Designing a minibinder for an OmpH family outer membrane protein

The surface this minibinder covers on its target, an OmpH family outer membrane protein, is mostly helical. Nonpolar side chains lie among charged and polar ones, and a loop completes the site.

Target sequence: MKKALVIIALSVFAVSCNKTAEVKEVKTAYVDTSVLMKEYTEAKDLEAKYKAQAEEKGRQLQAEISRFKQDAANFQSQAQANGQAWAQQRGAELQKREQQLGYAQQALAQQLQQESGVEMDSLVSGVKKFIKEYGKKNGYSYIYGTGDAATVLYAEDKYDITKEIIKELNDKYKAAPKADAKPATETKEGEAKK

Starting binder, 83 residues: SEAYRRAERLLEEAFDLGGRDARLAARLMREIRDALVEHLRSEDAKEVPIEDTFMAFFHFRAFALMFGNDEELREVQRAQRAR

Folding the sequences together gives this model.
């Protein structure tokens, strides 16, 4: 009787000690990438850079177009004053200028698209890489972007890490321009960024 | 052009929406693509200032990259190169 009870008690204890299975919790978050792109300082600086270039170069080209339009508008009266041979030569010159301005417009558009596209692609890739590293560092199994979060009708605020991601990206961006090996001017040298 | 102005309105709606509705965002992407392609094919495309049309394409690229939808972006890029 006593020996049988001891054996049963030991068997129950040994079985109890071997039962724990480790279960990993799935840690998730989401990032509103629309808000991120609106508030990320590097994205805002990239937009401002190319807006300013497009406005400057667009203004220069528009001035040439305006001069052409004025010359074209004066053509009829000048043709009447100067005769047929002059009109044929001047008309051909105006057509050539119009064609050359059209090519210049296309070339400018292509240049702006190519240069900004490379920088935008690099910026987005950097953001995706940062979020991936952030997830690994902080033990996330999944971090959802805007497209994934669009089907979620409700999420608790603690799962939205958008503000934290924006802050860390902006802090990293502020620190990066201190490398003076590049021709780019550090924005902090003359102005605070926001 | 009227297509360009439609693309601008749709882009504003898309950025205000963000990704909160994936099906609506995908529809907006297709409608913006169609409007930009229509603009590129129009004879009055040159009447819109370069800086304005460039900014529309710039914002469209940002939006497309955020949703990881490359098909609409590639279609616009093909239309740009065909000019």
């Amino acid at each position: 009787m006593k020996k049988a009870l001891v054996i049963i008690a030991l068997s129950v204890f040994a079985v109890s000690c071997n039962k724990t299975a480790e279960v990993k919790e799935v840690k998730t978050a989401y990032v509103d990438t629309s808000v991120l792109m609106k508030e990320y300082t590097e994205a805002k600086d990239l937009e401002a850079k190319y807006k300013a270039q497009a406005e400057e170069k667009g203004r220069q080209l528009q001035a040439e177009i305006s001069r052409f339009k004025q010359d074209a508008a004066n053509f009829q009266s000048q043709a009447q004053a100067n005769g047929q041979a002059w009109a044929q030569q001047r008309g051909a010159e105006l057509q050539k200028r119009e064609q050359q301005l059209g090519y210049a417009q296309q070339a400018l558009a292509q240049q702006l698209q190519q240069e900004s596209g490379v920088e935008m692609d690099s910026l987005v890739s950097g953001v995706k890489k940062f979020i991936k590293e952030y997830g690994k560092k902080n033990g996330y199994s999944y971090i959802y972007g805007t497209g994934d979060a669009a089907t979620v009708l409700y999420a608790e605020d603690k799962y939205d890490i958008t503000k934290e991601i924006i802050k860390e990206l902006n802090d990293k961006y502020k620190a990066a321009p201190k490398a003076d090996a590049k021709p780019a001017t550090e924005t902090k040298e003359g102005e605070a960024k926001k | 052009s009227e297509a360009y102005r439609r693309a601008e309105r749709l882009l504003e709606e898309a950025f205000d929406l963000g990704g909160r509705d994936a099906r609506l965002a995908a529809r907006l992407m297709r409608e913006i693509r169609d409007a930009l392609v229509e603009h590129l094919r129009s004879e009055d495309a040159k009447e819109v200032p370069i800086e304005d049309t460039f900014m529309a394409f710039f914002h469209f690229r940002a939006f497309a990259l955020m949703f990881g939808n490359d098909e609409e972006l590639r279609e616009v890029q093909r239309a740009q190169r065909a000019r």

At the start, the binder's fourth helix supplies most of the interface, with F54 against target Y50 and L112, and F58 against target L46 and M120. All structures and binding outcomes here are computed predictions, not measurements. Each candidate is built on the current lead, initially the starting binder, and compared with it.

1. Is the D21M variant predicted to bind less well than the starting binder? Result: Yes, far less well. Binder D21 sits in a loop and has no lasting contact with the target. With methionine there, the binder cannot be placed reliably. The small, charged aspartate may help set the loop's shape.

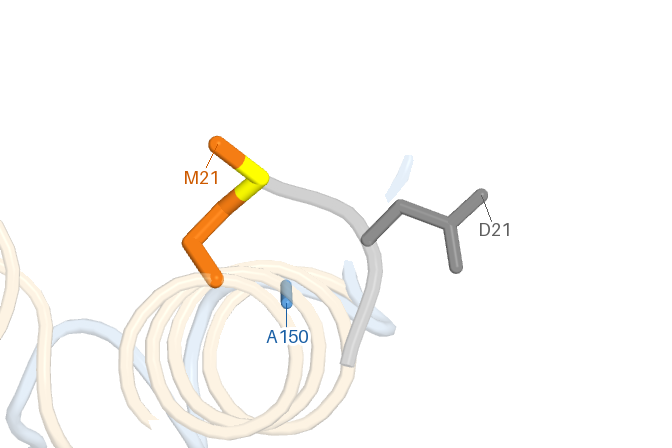
D21M overlaid on the starting pose near target A150, with the old side chain gray, the new one orange and the target residue blue. Here and below, any dashes link polar atoms that lie close in one sampled model; the text follows the consensus of the predictions, so the two can differ.

2. Is D21E a neutral change for predicted binding? Result: No, it's detrimental. Neither residue holds on to the target, so contacts don't explain the loss. Glutamate keeps the charge but adds a carbon, suggesting that this loop depends on aspartate's particular geometry.

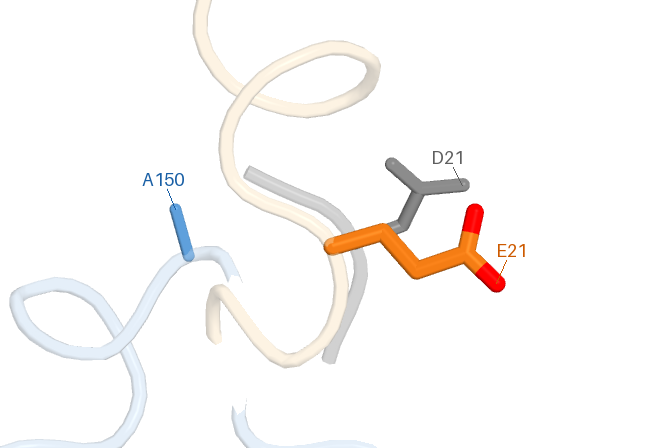
D21E near target A150.

3. For modelled binding, is D21E with K46R an upgrade or a downgrade? Result: A downgrade. In the binder's third helix, R46 rests against target Q105, which lysine only grazes, while E21 stays out of contact. D21E is unfavorable alone and may account for the loss, but K46R's own effect is not isolated.

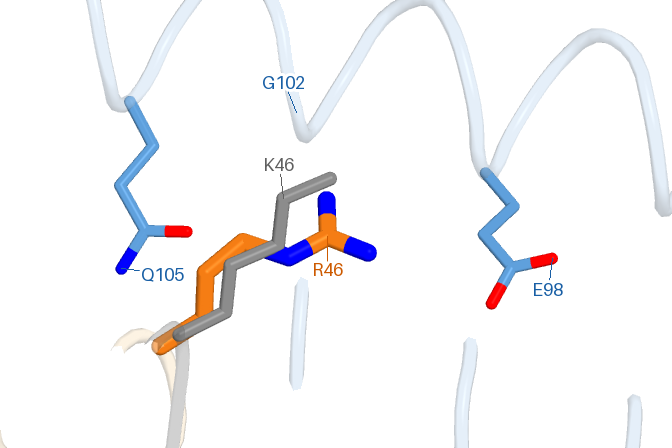
K46R with target E98, G102 and Q105.

4. Is the F63L variant expected to bind less well than the current lead? Result: No, it is predicted to bind better, and becomes the lead. In the fourth helix, F63 has no stable target contact, and leucine just brushes target S34. So light a touch explains little, but the smaller side chain may let its neighbors settle against the target.

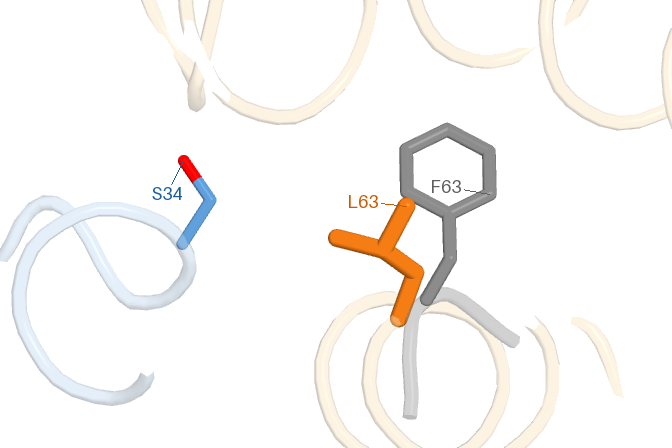
F63L beside target S34.

5. Is F15R with Q80R neutral for predicted binding? Result: No, it's detrimental. In the first helix, F15 lies against target S34 and K38. Arginine keeps the backbone hydrogen bond to S34 but trades that packing for a salt bridge to target E47. In the fifth helix, Q80 and R80 both touch and hydrogen-bond to target Q113. Lost ring packing is a plausible cause, though either mutation could contribute.

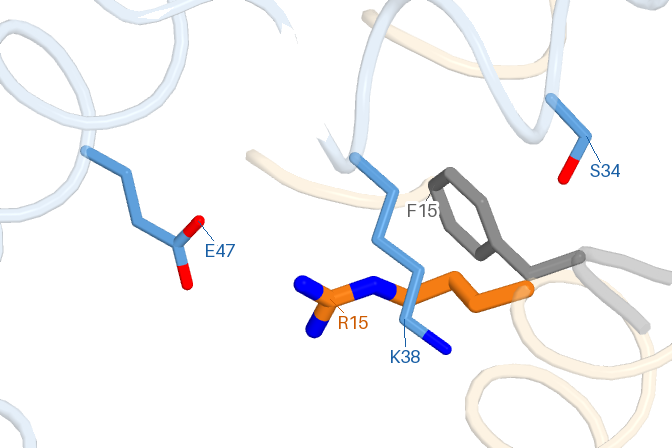
F15R with target S34, K38 and E47.

6. Is F57L an upgrade or a downgrade for computed binding? Result: An upgrade, and it joins F63L in the lead. By this stage, F57 in the fourth helix has lost its initial contact with target Q113, and leucine restores it. Binder G19 also gains a backbone hydrogen bond to target G147, while binder A25 and A26 meet target G147 and D148, respectively. Leucine may fit more easily than the broad ring.

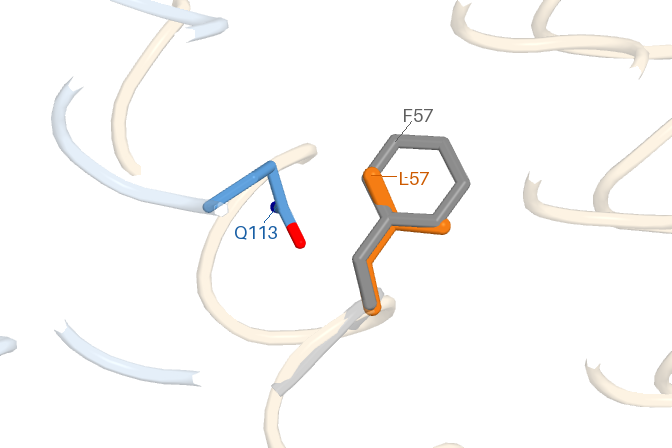
F57L beside target Q113.

7. Is the F54Y variant predicted to bind less well than the current lead? Result: Yes, less well. Binder F54 nestles among target Y50, A54, L112, Q113 and S116. Tyrosine adds hydrogen bonds to S116 and the L112 backbone but loses Q113. Binder I50, F58 and R83 also lose contacts with target L108, Y50 and Q106, respectively. The added hydroxyl may crowd an already snug site.

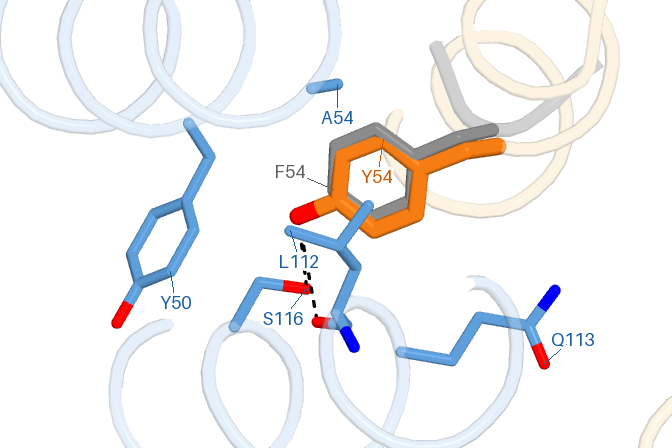
F54Y among target Y50, A54, L112, Q113 and S116.

8. Is A26K neutral as far as predicted binding goes? Result: Yes, about neutral, so the lead stays. In the second helix, A26 touches target D148. Lysine could in principle pair with that acid, but forms no lasting contact. Binder G19, A25 and F67 also lose contacts with the same target loop, apparently at little cost.

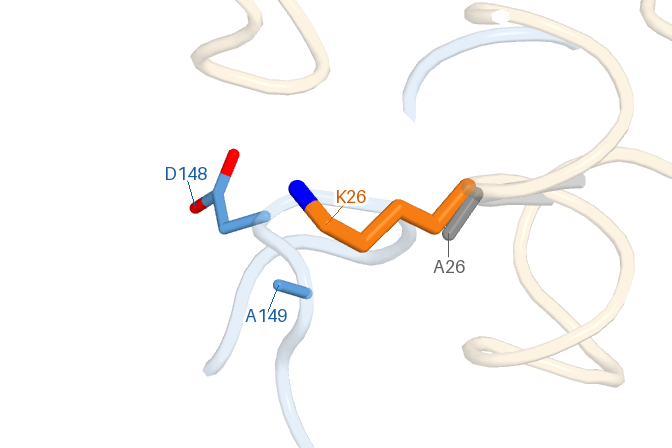
A26K near target D148 and A149.

9. For modelled binding, is L63N with F67K an upgrade or a downgrade? Result: A large downgrade. Both original fourth-helix residues rest on target S34, and F67 also meets target T146 and G147 and shares a backbone hydrogen bond with A149. Afterward, asparagine only grazes S34, lysine scarcely reaches target D148, and the binder shifts position. Replacing two nonpolar side chains with polar ones probably undoes the packing, though their shares cannot be separated.

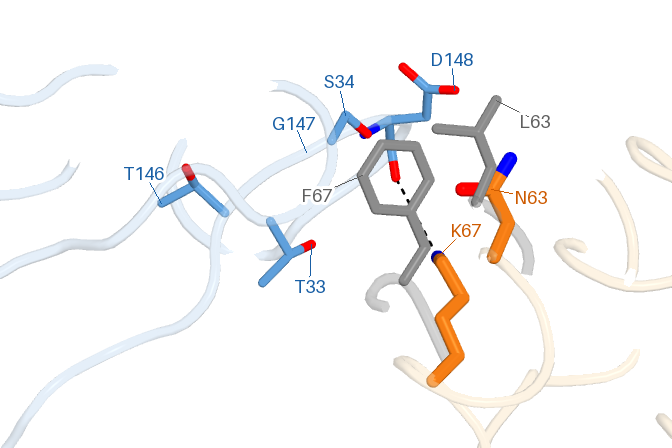
L63N and F67K with target T33, S34, T146, G147 and D148.

10. Is the L65F variant expected to bind less well than the current lead? Result: No, about as well, and the lead is unchanged. In the fourth helix, L65 covers target M120, D121 and V124. Phenylalanine keeps V124 and otherwise leans on target T33, M37 and K128. Contacts come and go elsewhere too, and the exchanges seem to balance.

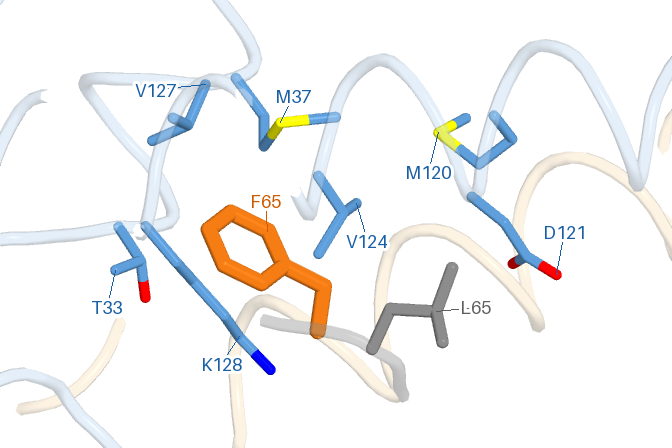
L65F with target T33, M37, M120, D121, V124, V127 and K128.

11. Is L65K a neutral change for computed binding? Result: Yes, roughly neutral, and leucine stays. Lysine loses target M120 but retains D121, V124 and the backbone hydrogen bond to target K128. Its long hydrocarbon stem may do much of leucine's job.

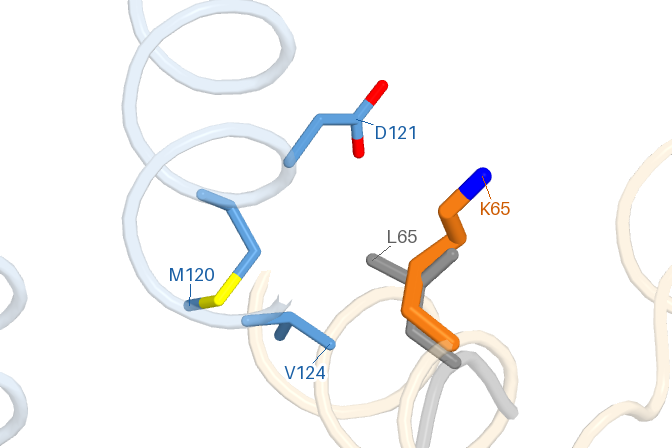
L65K with target M120, D121 and V124.

12. Is R20W with F67H an upgrade or a downgrade for predicted binding? Result: Neither; it's a sideways move and is not carried forward. Binder loop residue R20 rests on target Y30 and forms salt bridges with D32 and D160, whereas tryptophan merely skims target Y30 and V152. Binder H67 packs less widely than phenylalanine, but keeps target T146 and hydrogen-bonds to T33 and S34. Those bonds may offset the losses.

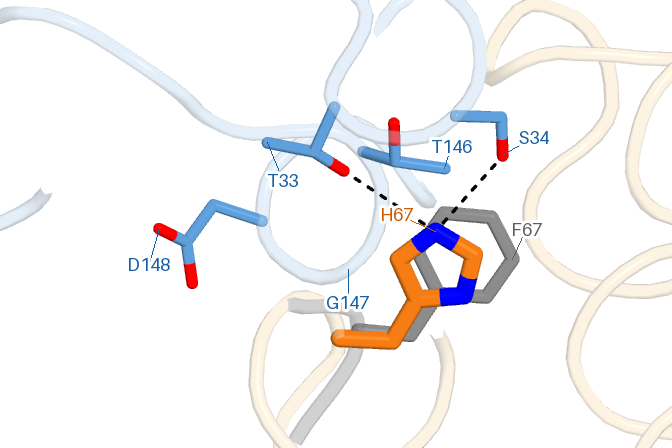
F67H with target T33, S34, T146, G147 and D148.

13. Is the L57P variant predicted to bind less well than the current lead? Result: Yes, less well. Proline gives up leucine's contact with target Q113. It also lacks the backbone hydrogen that a helix uses for bonding, so it may distort the binder's main contact helix.

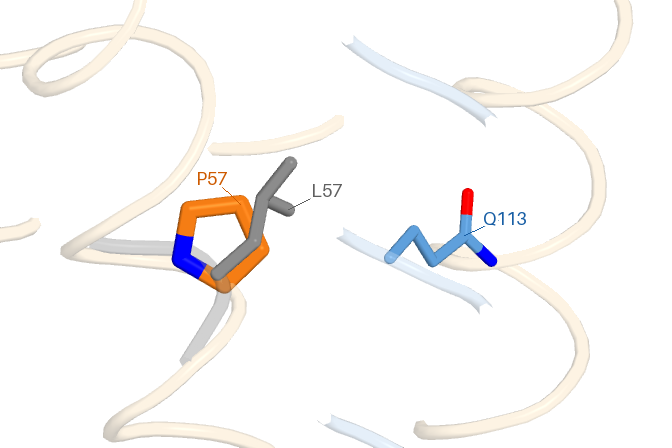
L57P near target Q113.

14. Is F54Y with H59K neutral for modelled binding? Result: No, it's strongly detrimental. Tyrosine again gains hydrogen bonds at the expense of packing. On the same helix, H59 lies against target E47 and hydrogen-bonds to it, while lysine hardly reaches it despite the complementary charge. The drop exceeds that of F54Y alone, suggesting that histidine's fit matters.

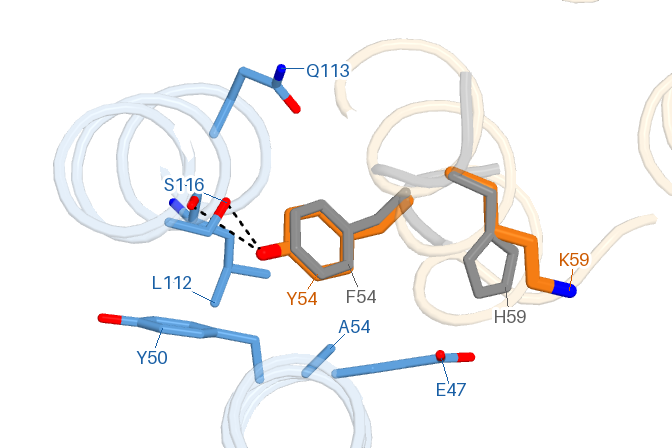
F54Y and H59K with target E47, Y50, A54, L112, Q113 and S116.

15. For predicted binding, is Y4L with L17H an upgrade or a downgrade? Result: An upgrade, and both enter the lead. Neither first-helix position keeps contact with the target before or after. Elsewhere, binder F15 gains a backbone hydrogen bond to target S34, and binder G19 gains bonds to target Y30 and S34, while contacts with target G147 and D148 are lost. The benefit looks indirect and cannot be assigned to either mutation alone.

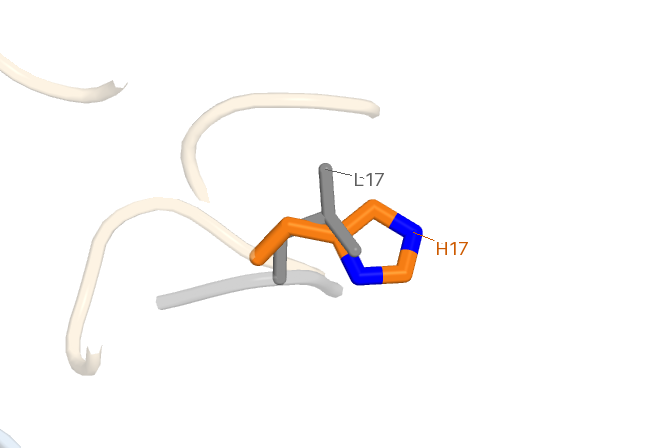
L17H, with no target residue close enough to draw.

The best design overall is candidate 15, which carries Y4L, L17H, F57L and F63L. It has a confidently modelled interface and is predicted to bind far better than the start.

Final sequence: SEALRRAERLLEEAFDHGGRDARLAARLMREIRDALVEHLRSEDAKEVPIEDTFMALFHFRALALMFGNDEELREVQRAQRAR

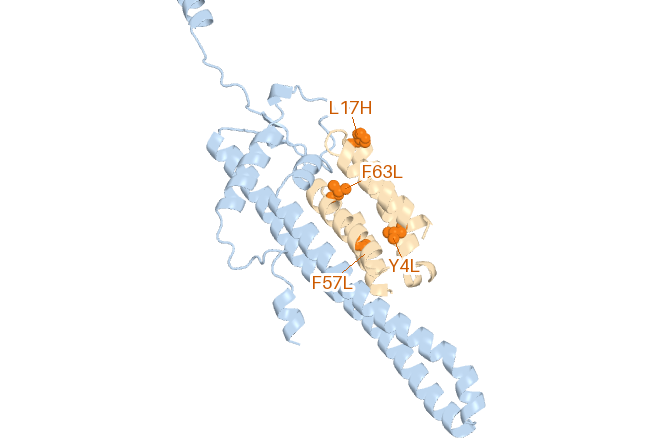
The final complex, with the target pale blue, the binder pale orange and the side chains that differ from the start as orange spheres.

What does this target want from a binder? The predictions favor a helix with a nonpolar face: F54 and F58 around target Y50, and A62, L65 and M66 across the patch formed by target M120 and V124. Polar partners flank that face, with H59 bonding to target E47 and R61 pairing with target D121. Binder F15, G19, R20 and F67 extend the interface toward target Y30, S34 and T146.

Within the binder, the predictions favor leucine over phenylalanine at 57 and 63, aspartate at 21, and L4 together with H17, while position 65 accepts leucine, phenylalanine or lysine. They argue against a hydroxyl at 54, especially alongside lysine at 59, against proline at 57, and against the pairs F15R with Q80R and L63N with F67K. Here, an added hydrogen bond or salt bridge is no assurance of better predicted binding when it costs existing packing.